# Editing a nanobody against a bacterial immunoglobulin-like domain

The starting design is a nanobody that lays its CDR3 along a loop of its target, an immunoglobulin-like domain-containing protein from Eubacteriales.

Starting nanobody: EVQLVESGGGLVQAGGSLRLFCAASGFTVSDYDMAWLRQAPGKRREWVALITTEGTIFYADSVKDRFTISRDNAKNTVSLQMNSLKPEDTAIYFCARAYYGIFTLWGQGTQVTVSS

Target: MAVQSVEGTKITVHINYSADDPAIFGADYILEIKKGQKWYSLPVKDGIMFTSIGYQLKKGDSLPWSTDFEILYGKLSAGHYRIIKSFRIEPQQETSKEYFISAEFLIS

A model of the two together, with the target as the first chain:
């Protein structure tokens, strides 16, 4: 996953999926800010609820995904950030596992 | 000035039907994903049905084949037809607008009570 663009408060990432097992992701994500060599959580606005829609990924999928981070986090100060998304992989004969992937970006 | 107003709630016997309406003002319903959610007493709010800008429709398993979401672009409304109602469908029903997969605008809700 890589950041494709940041336009104001709107961020677009590009997701490439090459694993054999299908995965599911939703609209949820986390932002963190880098200070020194460490990553710190950012406060999320209260009362947020995501749609329960899962988006499927299959081997070979390549697609953009966008959000407006002002909805969850308000305006961001200038800094070095990362966006973190979770994916759930559901093997046929095993319990689903949650995986995390991130991409870094700058706010000027 | 953006607003959602629900109507059509009430008391109905189990097995009955009810139709809810959601009137939008300050925006066009076809430009957003629109949803119905519900909250039973003492429970968290749960989604019930969603219609995307493209017209794709999703239902919670508990209401599939009994409830139908629809959108009337001319009247700028979203509706929920509820058939074969059960006591467990008793809740406050909310119309909501989603933006980037996040519910950002809610109505005040309309009460639906299903008696046995």
């Amino acid at each position: 996953m890589a950041v494709q663009s940041v336009e104001g408060t709107k961020i677009t990432v590009h997701i490439n999926y090459s694993a054999d097992d299908p995965a599911i992701f939703g609209a949820d994500y986390i932002l963190e800010i880098k200070k020194g060599q460490k990553w710190y959580s950012l406060p999320v606005k209260d009362g947020i609820m995501f749609t329960s829609i899962g988006y499927q990924l299959k081997k070979g999928d390549s697609l953009p995904w966008s959000t407006d981070f002002e909805i969850l986090y308000g305006k961001l100060s200038a800094g070095h950030y990362r966006i973190i998304k979770s994916f759930r992989i559901e093997p046929q004969q095993e319990t689903s596992k949650e995986y995390f992937i991130s991409a870094e970006f700058l706010i000027s | 000035e953006v607003q959602l107003v629900e109507s059509g709630g009430g008391l109905v016997q189990a097995g009955g039907s009810l139709r809810l309406f959601c009137a939008a003002s300050g925006f066009t319903v076809s430009d957003y994903d629109m949803a119905w959610l519900r909250q039973a007493p003492g429970k968290r709010r749960e989604w019930v049905a969603l219609i995307t800008t493209e017209g794709t429709i999703f239902y919670a398993d508990s209401v599939k084949d009994r409830f139908t979401i629809s959108r009337d672009n001319a009247k700028n409304t979203v509706s929920l037809q509820m058939n074969s109602l059960k006591p467990e469908d008793t809740a406050i029903y909310f119309c909501a607008r989603a933006y980037y997969g996040i519910f950002t605008l809610w109505g005040q809700g309309t009460q639906v009570t299903v008696s046995s």

All structures and outcomes here are computed predictions, untested by experiment. Numbering runs sequentially along each chain and follows no antibody scheme.

In CDR3, G101 and F103 form backbone-to-backbone hydrogen bonds with target T51 and M49, respectively. Between them, I102 lies against a hydrophobic patch where the target's loop meets a helix, and Y100 reaches a target strand. CDR2 covers target I53, while framework residues meet target M49 and S52.

## Step 1: I102V

Binder I102 touches target I48, F50, I71 and L72. Is the I102V variant predicted to bind more or less avidly than the starting design?

Result: About equally, so isoleucine stays. Valine reaches the same residues, suggesting that this patch tolerates a slightly smaller branched side chain.

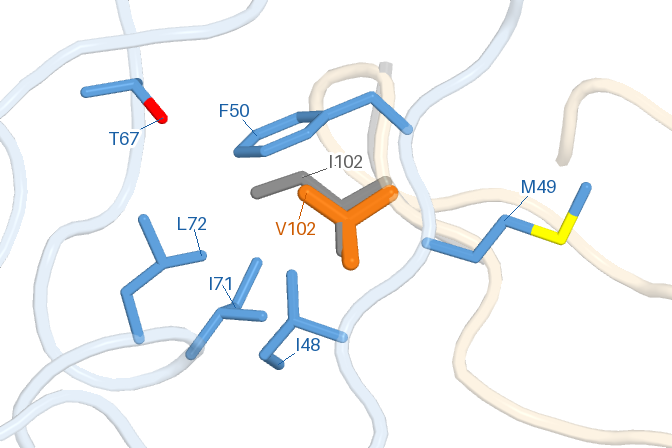
I102V, with the old side chain gray, the new one orange, and target I48, M49, F50, T67, I71 and L72 blue. Throughout, dashed lines are the polar contacts of just the one model drawn; some don't hold up in repeat predictions, and the text doesn't count them.

## Step 2: I57L

I57, in CDR2, makes no lasting contact with the target. Should we expect I57L to bind worse?

Result: No, about the same, and the edit is left behind. Leucine also stays clear of the target, which probably explains the tie.

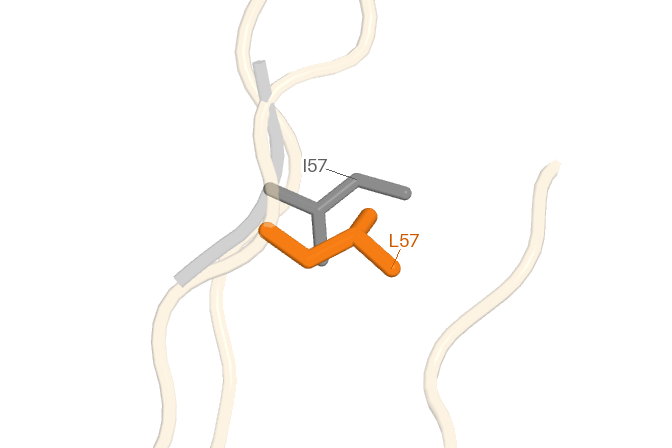
I57L, with no target residue near enough to draw.

## Step 3: F58Y and F103L

Binder F58 rests on target I53, and F103 lies along target M49, F50 and T51. Is predicted binding impaired by F58Y with F103L?

Result: Yes, it is impaired. Y58 still meets I53, and L103 keeps the backbone bond but touches only M49. Elsewhere, some contacts with target I71 and M49 disappear as others form with I53 and D68. Losing the ring at 103 is a plausible cause, though neither edit is isolated.

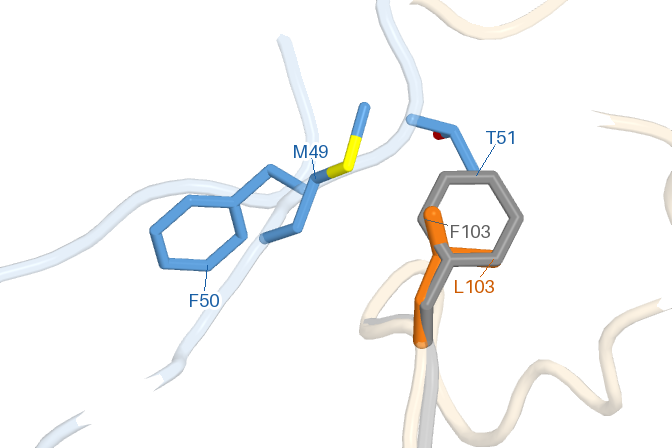
F103L beside target M49, F50 and T51.

## Step 4: L50Y, G101R and I102L

Binder L50 touches target T51 and I53, G101 bonds to T51, and I102 occupies the hydrophobic patch. Is a variant with L50Y, G101R and I102L a worse binder in the model?

Result: Yes, far worse. No reliable pose emerges, so crowding by the larger side chains is only a guess.

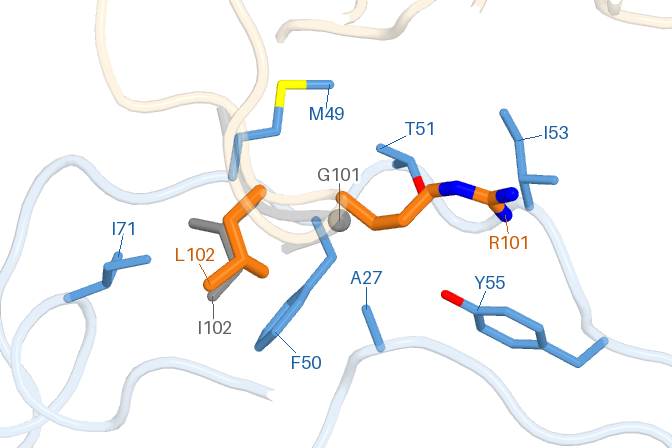
I102L and G101R near target A27, M49, F50, T51, I53, Y55 and I71.

## Step 5: G101R, F103W and T104S

Binder G101 and F103 hold the target loop's backbone, and T104 touches target I71. Do G101R, F103W and T104S together improve or spoil predicted binding?

Result: They spoil it badly, and the nanobody cannot be placed with confidence. Enlarging both backbone-bonding residues may disturb their pairing with the loop, but we cannot blame any one edit.

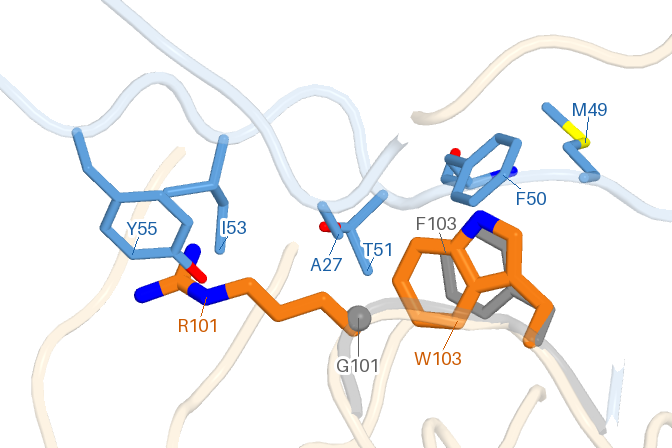
F103W and G101R laid onto the earlier pose, near target A27, M49, F50, T51, I53 and Y55.

## Step 6: F58G and G101R

Binder F58 covers target I53, while G101 bonds to target T51. Does modelled binding survive F58G and G101R intact?

Result: No, it weakens. G58 loses touch with the target. R101 keeps the T51 bond, lies against target I53 and Y55, and hydrogen-bonds to Y55 and the backbone of I53 and G54. These additions apparently fail to repay the loss of the ring, the glycine's flexibility, or both.

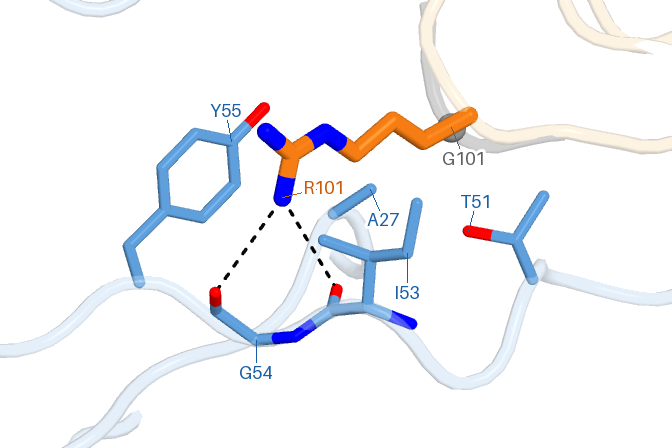
G101R among target A27, T51, I53, G54 and Y55.

## Step 7: F58L and I102L

Binder F58 sits on target I53, and I102 in the hydrophobic patch. With F58L and I102L, is binding expected to be more or less avid?

Result: Far less avid, with no dependable pose to explain why. Both edits preserve hydrophobic character, so shape probably matters at one or both sites.

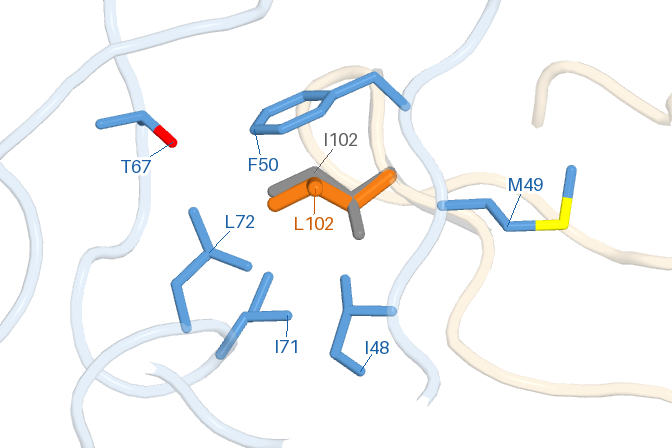
I102L beside target I48, M49, F50, T67, I71 and L72.

## Step 8: Y99S, I102P and F103Y

Binder Y99 leans on target I71, I102 fills the patch, and F103 follows target M49 to T51. Should Y99S, I102P and F103Y give worse predicted binding?

Result: Yes, worse than the starting design. P102 and Y103 keep their predecessors' contacts, but S99 only grazes I71. Binder Y100 trades target I71 for K10, and framework L37 and W47 lose their packing against target M49 and S52. Proline's rigid backbone may shift CDR3, though its effect is not isolated.

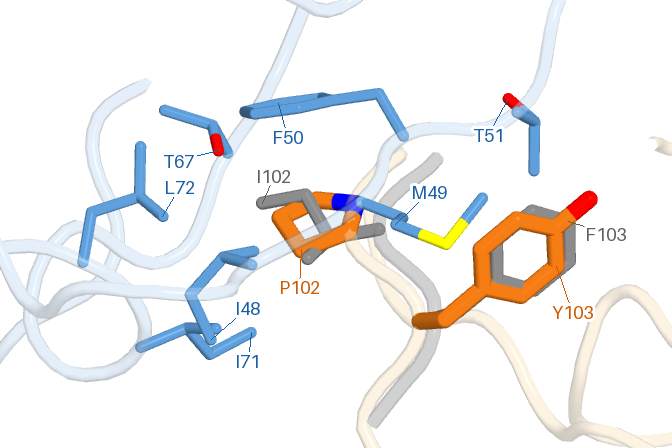
I102P and F103Y near target I48, M49, F50, T51, I71 and L72.

## Step 9: Y99E

Binder Y99 rests against I71 in the target's helix. Is computed binding impaired by Y99E?

Result: Not at all; it is enhanced, and this becomes the best design so far. E99 hardly reaches I71, and binder Y100 loses that contact too. The contacts do not explain the gain, but they suggest that a ring at 99 is dispensable.

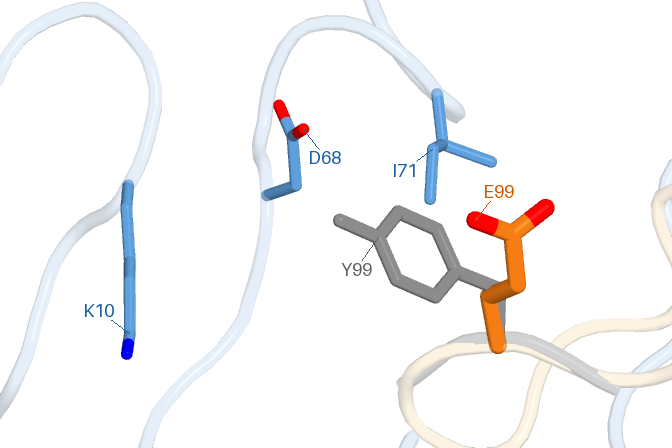
Y99E near target K10, D68 and I71.

## Step 10: L50V, G101D and I102Y

Binder L50 covers target T51 and I53, G101 bonds to T51, and I102 sits in the patch. Is a variant adding L50V, G101D and I102Y predicted to bind worse than the best design so far?

Result: Yes, far worse. V50 only brushes its partners. D101 and Y102 keep the old contacts and add hydrogen bonds to target Y55 and the A27 backbone, respectively. Thinner packing, a partly buried charge or an oversized ring could each outweigh those bonds.

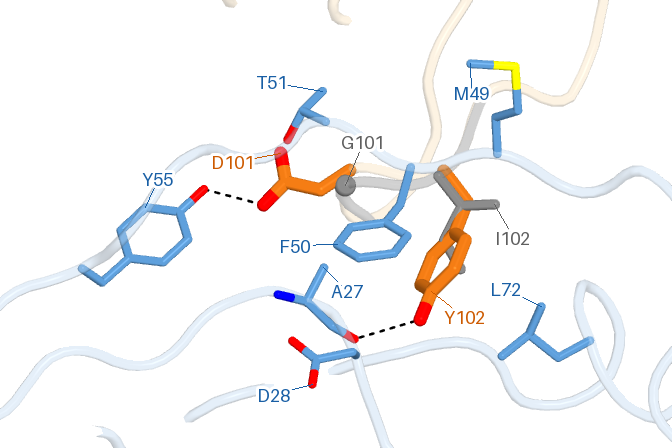
I102Y and G101D among target A27, D28, M49, F50, T51, Y55 and L72.

## Step 11: E99L, Y100F and F103Y

Binder E99 skims target I71, Y100 lies on target S66, T67 and D68, and F103 follows the loop. Do E99L, Y100F and F103Y tend to improve or spoil modelled binding?

Result: They improve it, and all are carried forward. L99 settles against I71, F100 adds target K10 to the strand contacts, and Y103 keeps the same hold on the loop. Better packing may contribute, but this step cannot divide the credit.

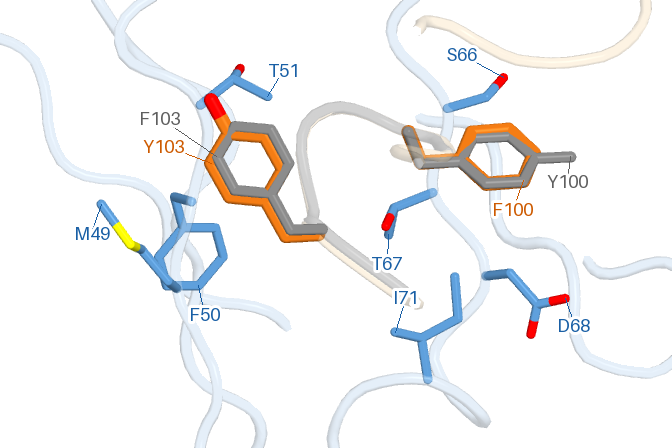
Y100F and F103Y beside target M49, F50, T51, S66, T67, D68 and I71.

## Step 12: F100Y

Binder F100 touches target K10, S66, T67 and D68. Does predicted binding survive F100Y intact?

Result: Yes, it is about unchanged, and F100 stays. Tyrosine keeps the strand contacts but loses K10, while binder W47 gains a hydrogen bond to target S52. Either ring seems to suit this surface.

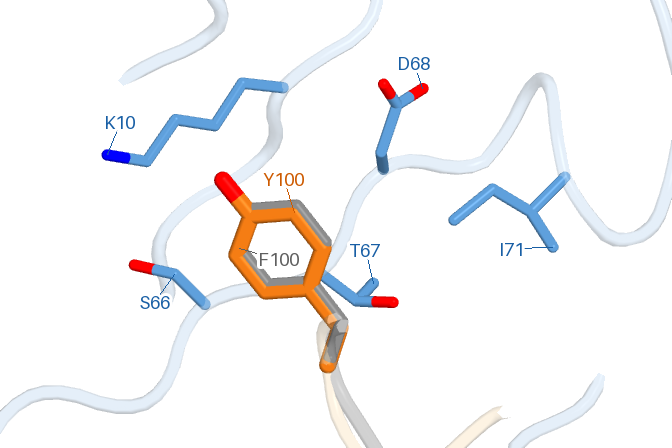
F100Y beside target K10, S66, T67, D68 and I71.

## Step 13: Y103F

Binder Y103 bonds to the backbone of target M49 and lies against M49, F50 and T51. Is the Y103F variant computed to bind more or less avidly?

Result: Far less avidly, so Y103 stays. This single edit shows that the hydroxyl matters to the prediction in this design. Phenylalanine makes the same contacts, however, so they leave the reason open.

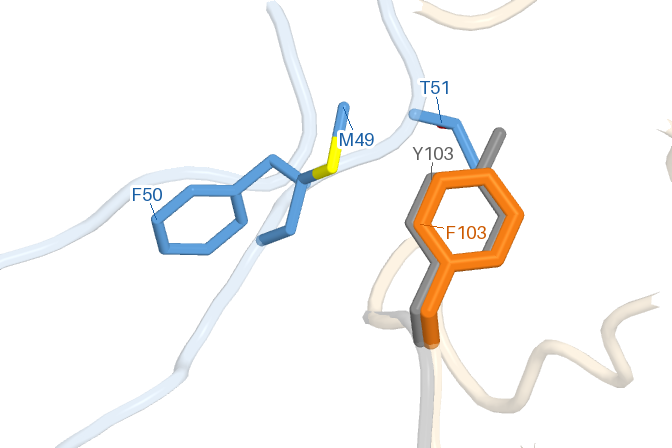
Y103F against target M49, F50 and T51.

## Step 14: F58Y and L99E

Binder F58 touches target I53, and L99 touches target I71. Should we expect F58Y with L99E to bind worse than the best design so far?

Result: No, we expect it to bind better, and both edits are kept. Y58 stays on I53, while E99 scarcely meets I71. Glutamate also helps in step 9, but there it replaces tyrosine, so either edit could be responsible here.

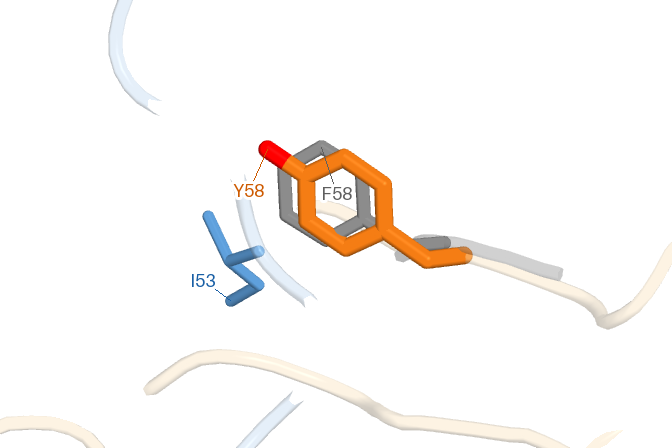
F58Y against target I53.

## Step 15: A98H, G101Y and Y103I

Binder A98 grazes target T51, while G101 and Y103 pair with the target loop's backbone. Is predicted binding impaired by A98H, G101Y and Y103I?

Result: Yes, severely, and the pose is too uncertain to read. Added bulk near T51 and removal of the ring at 103 are both plausible causes.

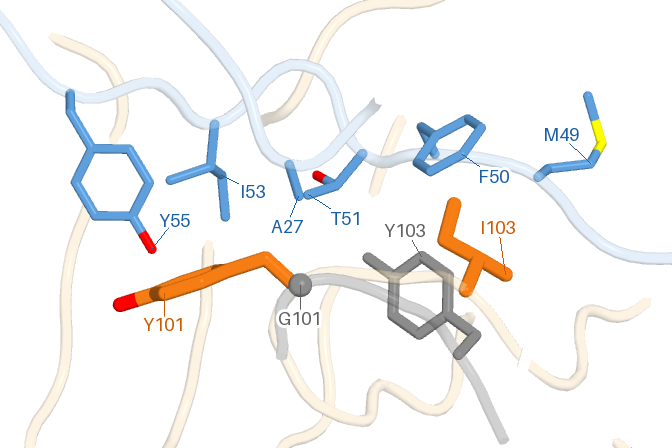
Y103I and G101Y near target A27, M49, F50, T51, I53 and Y55.

## Step 16: L50T, F100I and Y103D

Binder L50 meets target T51 and I53, F100 covers the strand and target K10, and Y103 holds the loop. Does a variant with L50T, F100I and Y103D bind worse in the model?

Result: Yes, far worse, and it sits differently. D103 has no stable contact, I100 takes over the backbone bond to target M49, and T50 touches target Y55 and bonds to the G54 backbone. A small charged residue probably suits the surface at M49 and F50 poorly, though any of the edits may contribute.

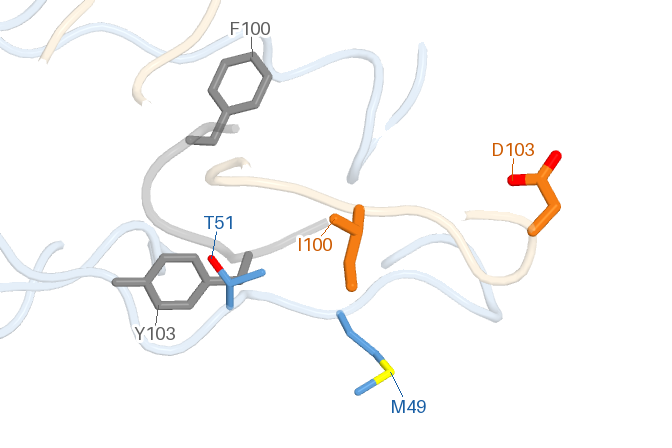
F100I and Y103D near target M49 and T51, with the old binder laid onto the new pose.

## Step 17: T104E

Binder T104 rests on target I71. Does T104E tend to improve or spoil predicted binding?

Result: It spoils it, so threonine stays. E104 still touches I71, and binder R45 gains contact with target M49. A charge held against the hydrophobic I71 may be costly, whereas binder E99 stays largely clear of it.

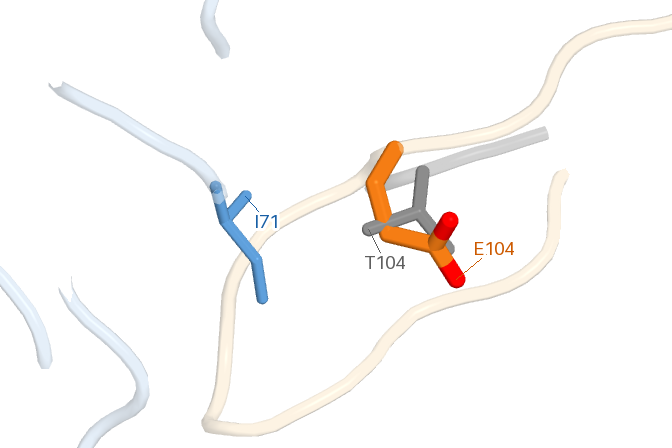
T104E beside target I71.

## The final design and what this target wants

The best design overall comes from step 14. It carries F58Y, Y99E, Y100F and F103Y, has a confidently modelled interface, and is predicted to bind far better than the start.

Final nanobody: EVQLVESGGGLVQAGGSLRLFCAASGFTVSDYDMAWLRQAPGKRREWVALITTEGTIYYADSVKDRFTISRDNAKNTVSLQMNSLKPEDTAIYFCARAEFGIYTLWGQGTQVTVSS

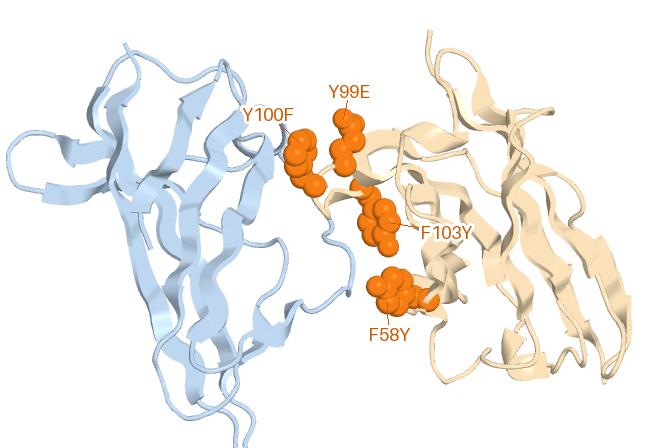
The final complex, with the target pale blue, the binder pale orange, and side chains that differ from the start as orange spheres.

The predictions favor a CDR3 that pairs its backbone with target T51 and M49 through G101 and Y103. Tyrosine at 103 is the clearest side-chain preference, far ahead of phenylalanine where the two are compared directly. Isoleucine or valine at 102 suits the patch of target I48, F50, I71 and L72, and phenylalanine or tyrosine at 100 suits the strand from S66 to D68.

Around this core, the favored designs cover target I53 with L50 and an aromatic residue at 58, meet target M49 with framework L37 and W106, and rest T104 on target I71. Glutamate does well at 99 despite making little contact.

The predictions argue against glutamate at 104. They also disfavor every variant that replaces L50 or G101, removes the ring at 58 or 103, or puts leucine, proline or tyrosine at 102, although those warnings all come from combined edits. On this target, extra hydrogen bonds alone are no guarantee of better predicted binding.